Side-chain swaps in a nanobody modelled against ribonuclease P protein component 2

The target was ribonuclease P protein component 2 from a Candidatus Aenigmatarchaeota archaeon: MMRVEDKPKLLPPSMRERERYIVFEVISKGDFSYDELSRSIWFTTLAFLGELGASSCGIKLIRNLWDERTKRGVIRCFHNKIEEIRSALTMIRKIGNEDVIVHVLGVTGTIKSAKRKFLGHYYLNDFGERDEG

The starting nanobody, numbered sequentially along its chain, was: QVQLVESGGGLVQAGGSLRLSCAASGYTFSISVYGWFRQAPGKEREGVAAMDLSTGNTLYADSVKGRFTISRDKGKNTVYLQMDSLKPEDTATYYCAAVELDSDGNGKFHWGQGTQVTVSS

Predicted starting complex, target first:
């Protein structure tokens, strides 16, 4: 019996952990620090996901993408855990002593796309005016 | 080198109360969050309660709201879980957890060994 198909095949993306970047925005009247934000994220993650759940989600808060003026930030997670992280973020009601609303602006496959689409960044094209993504 | 030791578990009748304690030792000054988790046989570990140490804010699982209270004794590096109106469904091994945040704001978890709570009907 001859095999119909005999080529090596890369595993589909659904069988490999792929990372996604969740871009979120915090709506608040007052200010808060990055340390207060990070505590609230991990506090909510602990309460709803637990350490095992957080590890299985591949959570990483990306400090250098936090923008204090716009209150936008980026969390990396595995592609199949986006809804868990979205839920945890939207359950946040306080950061420090500030009442807040957190909502997700979008999800991208790369940091470049997150920056371009949601964080007001243009790479190599700041002077050239080109850059759609 | 953070170590967490739970105590206070045991056998109790439904409707009864227990108070769990979690004593923290080692370099605890960087701990930002404490939590309680539980795991019943054949089930996934689930979060029960959490406390943000800088604000005192607390969160609870819906299944325990109004019955369980997380608190701490700042002077003794001890966190508590007061469990009232206990139900057979609360039977589980209870774990204390602590979250240490690194300079990028990402968490490292520390776990205790667990204490058994058994609620008989």
């Amino acid at each position: 019996m001859m095999r119909v198909e005999d080529k090596p095949k890369l595993l589909p993306p659904s069988m490999r952990e792929r990372e996604r970047y969740i871009v979120f925005e915090v709506i608040s009247k007052g200010d808060f620090s990055y340390d207060e934000l990070s505590r609230s994220i991990w506090f909510t993650t602990l309460a709803f996901l637990g350490e095992l759940g957080a590890s299985s989600c591949g959570i990483k808060l990306i400090r250098n993408l936090w923008d204090e003026r716009t209150k936008r930030g980026v969390i990396r997670c595995f592609h199949n855990k986006i809804e868990e992280i979205r839920s945890a973020l939207t359950m946040i009601r306080k950061i420090g002593n500030e009442d807040v609303i957190v909502h997700v602006l979008g999800v991208t496959g790369t940091i470049k796309s997150a920056k371009r689409k949601f964080l007001g960044h243009y790479y190599l094209n700041d002077f050239g005016e080109r850059d759609e993504g | 080198q953070v170590q967490l030791v739970e105590s206070g578990g045991g056998l109790v009748q439904a409707g009864g109360s227990l108070r769990l304690s979690c004593a923290a030792s080692g370099y605890t000054f960087s701990i930002s969050v404490y939590g309680w988790f539980r795991q019943a046989p054949g089930k996934e570990r689930e979060g029960v309660a959490a406390m943000d140490l800088s604000t005192g804010n607390t969160l609870y699982a819906d299944s325990v709201k109004g019955r369980f209270t997380i608190s701490r004794d700042k002077g003794k590096n001890t966190v508590y879980l007061q469990m009232d109106s206990l139900k057979p469904e609360d039977t589980a091994t209870y774990y204390c957890a602590a979250v240490e945040l690194d300079s990028d704001g990402n968490g490292k978890f520390h776990w205790g060994q667990g204490t058994q709570v058994t609620v008989s009907s």

All structures were predicted, and every judgement of binding was computed from them rather than measured.

If S32Y+N106L were made in the starting design, the initial template, binding would probably be severely compromised. In the template, S32 of CDR1 lay against the target's R39, while N106 of CDR3 touched the target's K60 and L61 and hydrogen-bonded to the L61 backbone. Leucine cannot make that bond with its side chain, but the mutant could not be placed reliably on the target, and neither swap could be blamed alone.

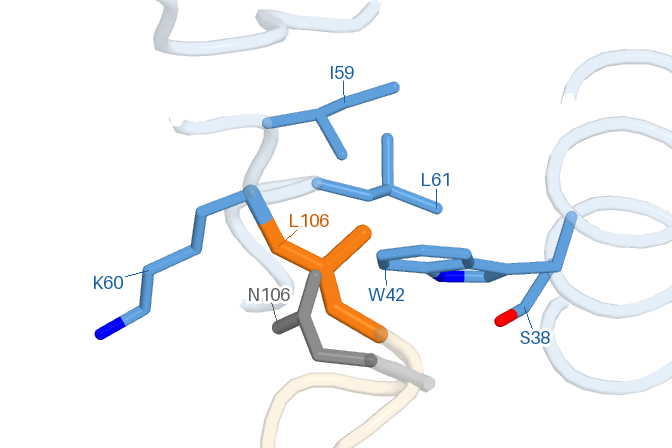
N106L, with the old side chain gray, the new one orange and the target's S38, W42, I59, K60 and L61 blue. In every panel, a dashed line is a polar contact in that particular model; only those that persist from model to model count as bonds in the text.

For the nanobody in complex with the target, S32W+N106Y was predicted to reduce affinity. W32 reached beyond the target's R39 to W42 and F43, but Y106 only grazed the target's W42 and I59, giving up the bond to L61. The binder shifted, and its S54, N57 and L101 lost contacts. The extra aromatic surface apparently did not compensate, and the template was retained.

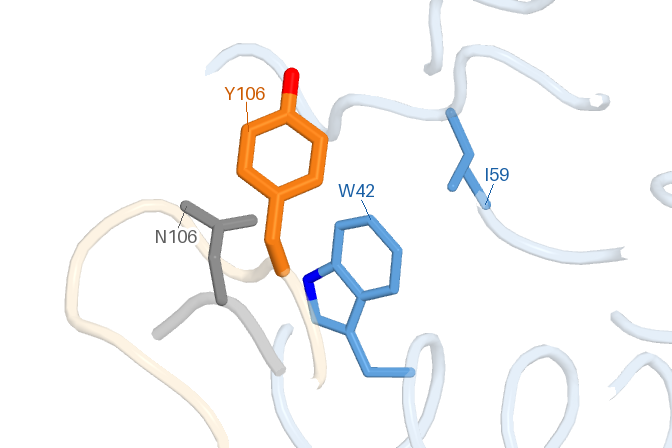
N106Y near the target's W42 and I59, with the old binder laid onto the new pose.

L59R+G105N gave a likely better binder than the template. In CDR2, R59 kept the leucine's contact with the target's A47 but left F43. In CDR3, N105 preserved the glycine's backbone hydrogen bond to the target's W42, added packing against Y34 and S38, and hydrogen-bonded to D35, S38 and R63. The binder's V99 also met W42, while its S54 let go of R39. An amide both donates and accepts hydrogen bonds, which plausibly suited this mixed polar patch, although the swaps were not tested separately. This mutant became the template.

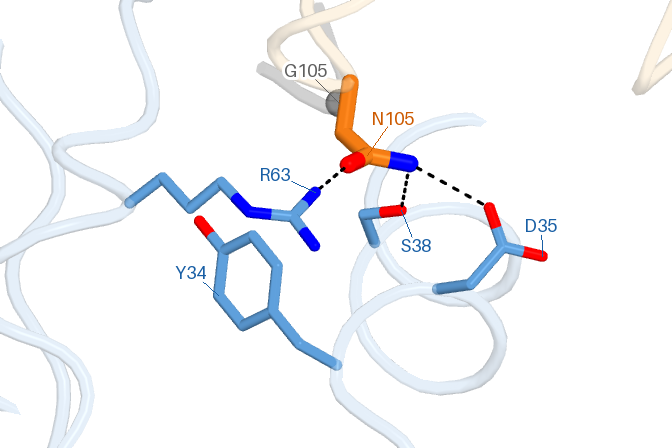
G105N with the target's Y34, D35, S38 and R63.

Predicted binding with S103L worsened. S103, in CDR3, had only brushed the target's R63, and leucine found no lasting contact at all. Nearby, the binder's N105 lost its hydrogen bond to the target's S38. A hydrophobic side chain with nothing to bury against may have unsettled the loop, and the serine was kept.

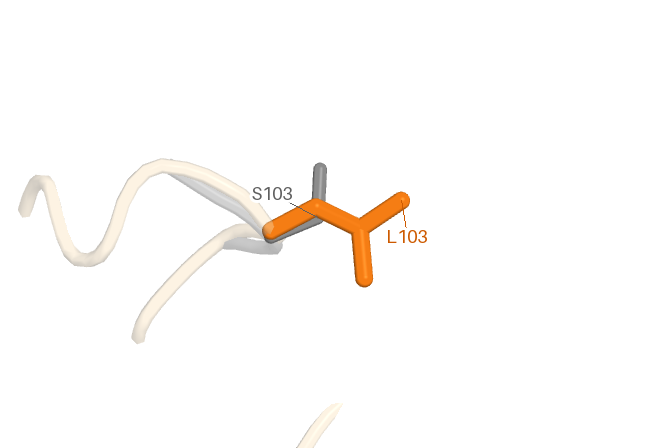
S103L, with no target residue close enough to be drawn.

The computed verdict on L101V was essentially unchanged binding. Leucine at this CDR3 position rested on the target's R39 and W42, whereas the shorter valine reached only W42. This suggested that hydrophobic contact with the tryptophan mattered more than the reach to the arginine. With no gain, the template kept L101.

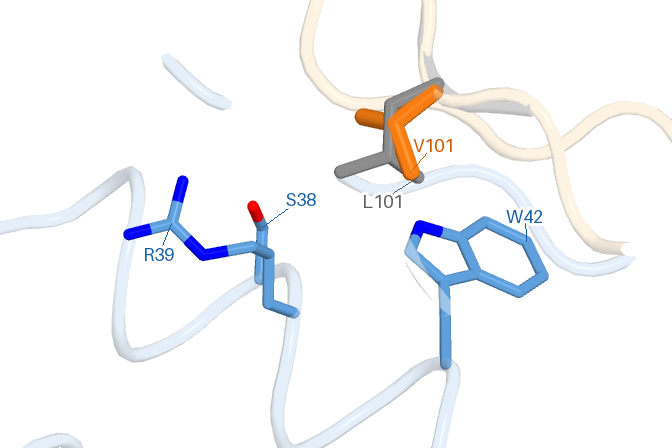
L101V with the target's S38, R39 and W42.

Had A50D+F109Y been introduced, binding would probably have been greatly weakened. The binder's A50, in CDR2, had sat against the target's F43 and A47, and F109, in CDR3, against W42, L46 and A54. No dependable model of the mutant complex emerged. Burying a carboxylate on so nonpolar a surface would be costly, which made aspartate a reasonable suspect, though an unproven one. Both swaps were dropped.

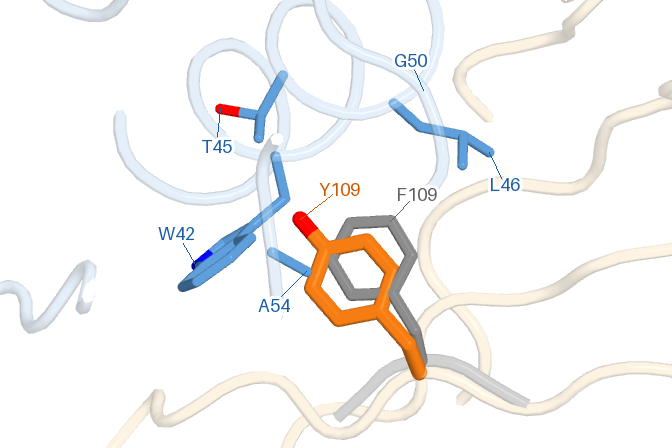
F109Y laid onto the earlier design's pose, with the target's W42, T45, L46, G50 and A54.

In the modelled complex, D52S+G107S was a strongly affinity-reducing change. D52 of CDR2 had leaned on the target's F43, and G107 of CDR3 had just touched W42. The mutant's position on the target was too uncertain for contacts to be read. Serine might have been too short at 52, or might have denied CDR3 a conformation that needed glycine. The template stood.

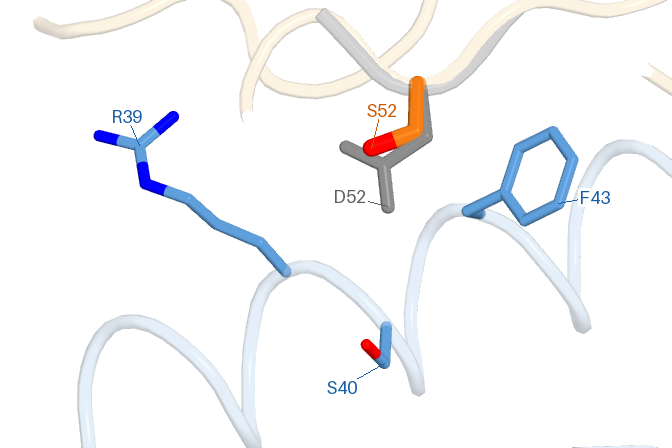
D52S laid onto the earlier design's pose, with the target's R39, S40 and F43.

N57S+F109Y was likely a poorer binder than the template. Shortening N57 in CDR2 reduced its packing on the target's F43 to a glancing touch. Y109 kept the phenylalanine's contacts with the target's W42, L46 and A54 and added a hydrogen bond to T45, while the binder's N105 now bonded to the target's S38 through backbone instead. Tyrosine could therefore be accommodated, suggesting that A50D had contributed to the larger loss seen earlier. Its new bond did not rescue this pair, which was discarded.

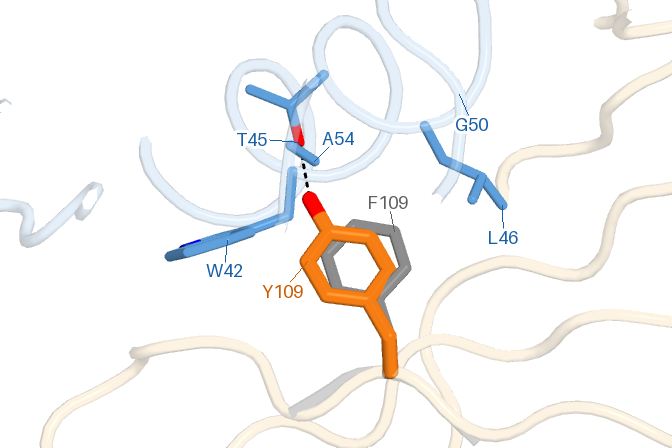
F109Y with the target's W42, T45, L46, G50 and A54.

With V33M, modelled binding declined. The CDR1 valine had contacted the target's F43 and L46; methionine kept F43 but exchanged L46 for R39 and W42. The binder's S32 traded packing on R39 for hydrogen bonds, and its A50 reached L46. However, the binder's V99 came off W42 and its N105 lost the bond to R63. The longer side chain perhaps crowded CDR3, and it was not adopted.

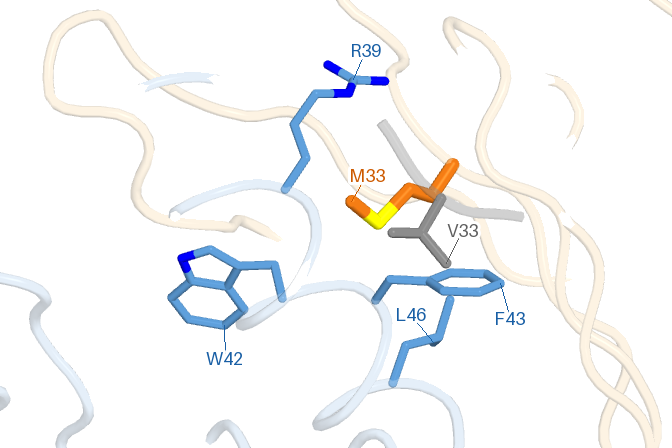
V33M with the target's R39, W42, F43 and L46.

The prediction for N105D was sharply reduced binding. In the template, N105 hydrogen-bonded to the target's D35, S38 and R63, but the mutant had no trustworthy binding mode. Aspartate has nearly the same shape, yet lacks the amide donor and would bring a negative charge up to the target's D35. That presumably outweighed any attraction to R63, and asparagine stayed.

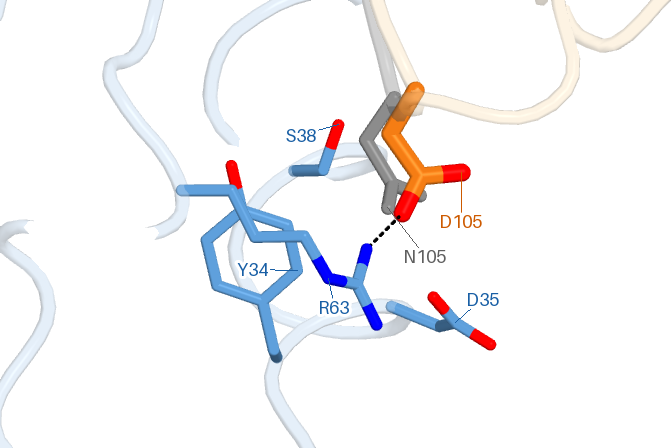
N105D with the target's Y34, D35, S38 and R63.

If D52Q were made, binding would probably be improved. Glutamine packed against the target's F43 as aspartate had, and the binder's S32 lost its contact with R39, so the contacts did not explain the gain. A neutral side chain long enough to lie along the aromatic ring may have been easier to bury than a carboxylate. The mutant became the new template.

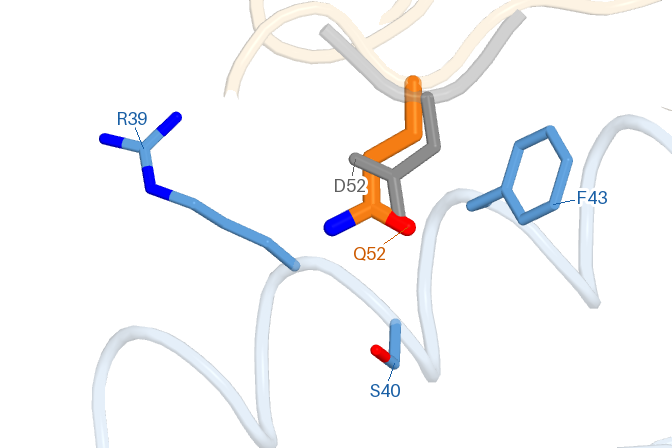
D52Q with the target's R39, S40 and F43.

For this complex, N105I+F109L was expected to lower affinity substantially. I105 packed against the target's Y34 and D35 and made a backbone hydrogen bond to S38, but the asparagine's polar network was gone. L109 merely skimmed the target's L46, where phenylalanine had also covered W42 and A54. The binder's N57 and R59 gained contact with F43, while its framework R45 lost a salt bridge to the target's E51, and its T55 and N106 lost packing. Either swap could have driven the decline, and neither was kept.

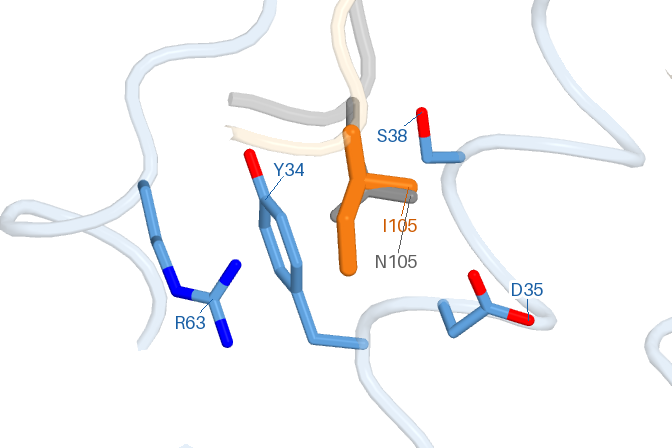
N105I with the target's Y34, D35, S38 and R63.

V33S+Y34M, both in the binder's CDR1, yielded a probably stronger binder than the template. S33 held the target's F43 but relinquished L46, and M34, like the tyrosine before it, scarcely reached L46. The binder's S32 regained its contact with the target's R39. These modest changes did not clearly account for the improvement. A preference for a small residue at 33 would agree with V33M, but Y34M might equally have helped by altering packing within the nanobody. Both were carried into the template.

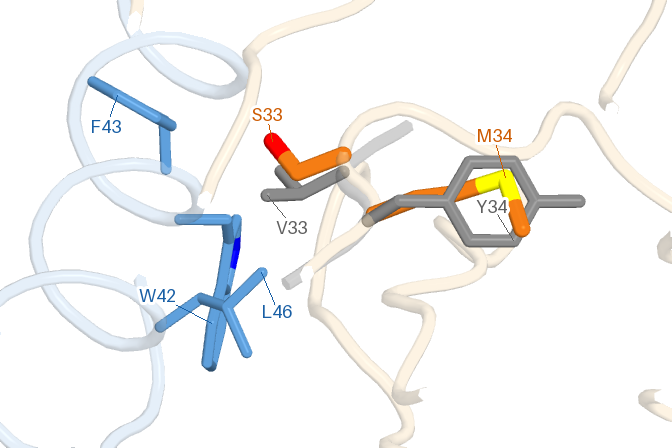
V33S+Y34M with the target's W42, F43 and L46.

Computed binding with Q52R+N57L fell steeply. In CDR2, Q52 had packed on the target's F43, while N57 lay at the fringe of F43 and K94. The mutant could not be positioned with any certainty. Arginine would put a positive charge near the target's R39, and leucine would remove a polar group beside K94, but these remained conjectures. The template was unchanged.

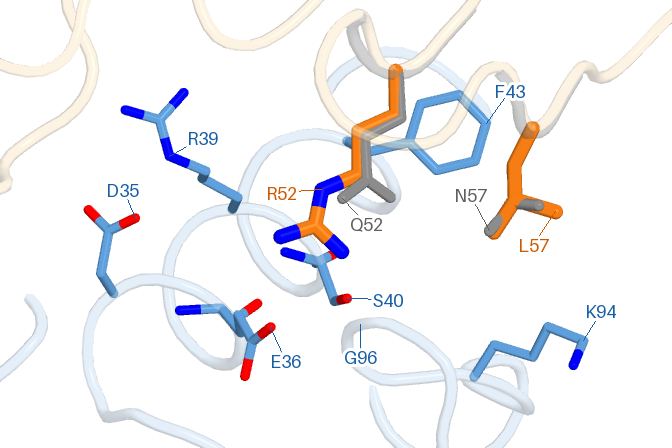
Q52R+N57L laid onto the earlier design's pose, with the target's D35, E36, R39, S40, F43, K94 and G96.

The modelled verdict on L101F+G107F was greatly reduced binding. F101 touched the target's R39 and W42 as leucine had, and F107 packed on W42, which glycine had hardly reached. Yet the binder moved, its S30 and S32 lost their hold on the target's R39, and its N105 lost the bond to D35. The added rings in CDR3 probably demanded more room than was available around W42, and the pair was rejected.

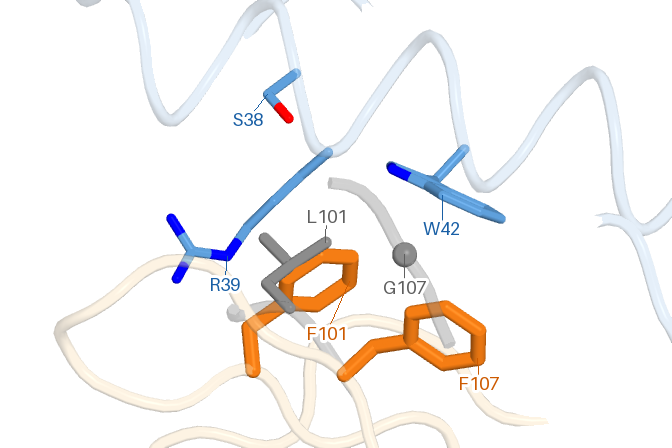
L101F+G107F with the target's S38, R39 and W42.

The best design overall was thus V33S+Y34M+D52Q+L59R+G105N, which had a confidently modelled interface and was predicted to bind far better than the starting nanobody: QVQLVESGGGLVQAGGSLRLSCAASGYTFSISSMGWFRQAPGKEREGVAAMQLSTGNTRYADSVKGRFTISRDKGKNTVYLQMDSLKPEDTATYYCAAVELDSDNNGKFHWGQGTQVTVSS

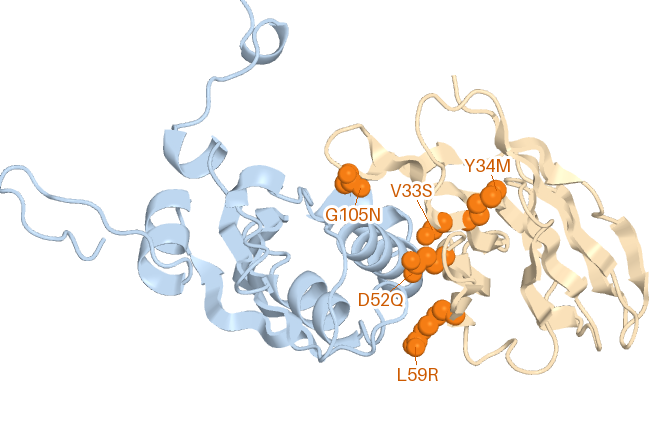
The whole final complex, with the target pale blue, the binder pale orange and the side chains that differ from the start as orange spheres.

Taken together, the predictions favored a binder that covered the target's helical W42, F43, L46 and A47 without crowding them. In the binder, F37 and F109 supplied aromatic packing, V99 and either leucine or valine at 101 met W42, A50 and S33 stayed small, and neutral Q52 lay against F43. At the margins, the binder's S30 and S32 engaged the target's R39, and its R59 rested on A47 and F48. Polar recognition favored asparagine at binder position 105, facing the target's D35, S38 and R63, and at 106, bonded to the target's L61 backbone.

The clearest swaps to avoid, each predicted to be harmful alone, were N105D, V33M and S103L. Evidence from pairs also argued, less directly, against charge at binder positions 50 and 52, bulk at 32, 101 and 106, replacement of G107, and loss of the ring at 109.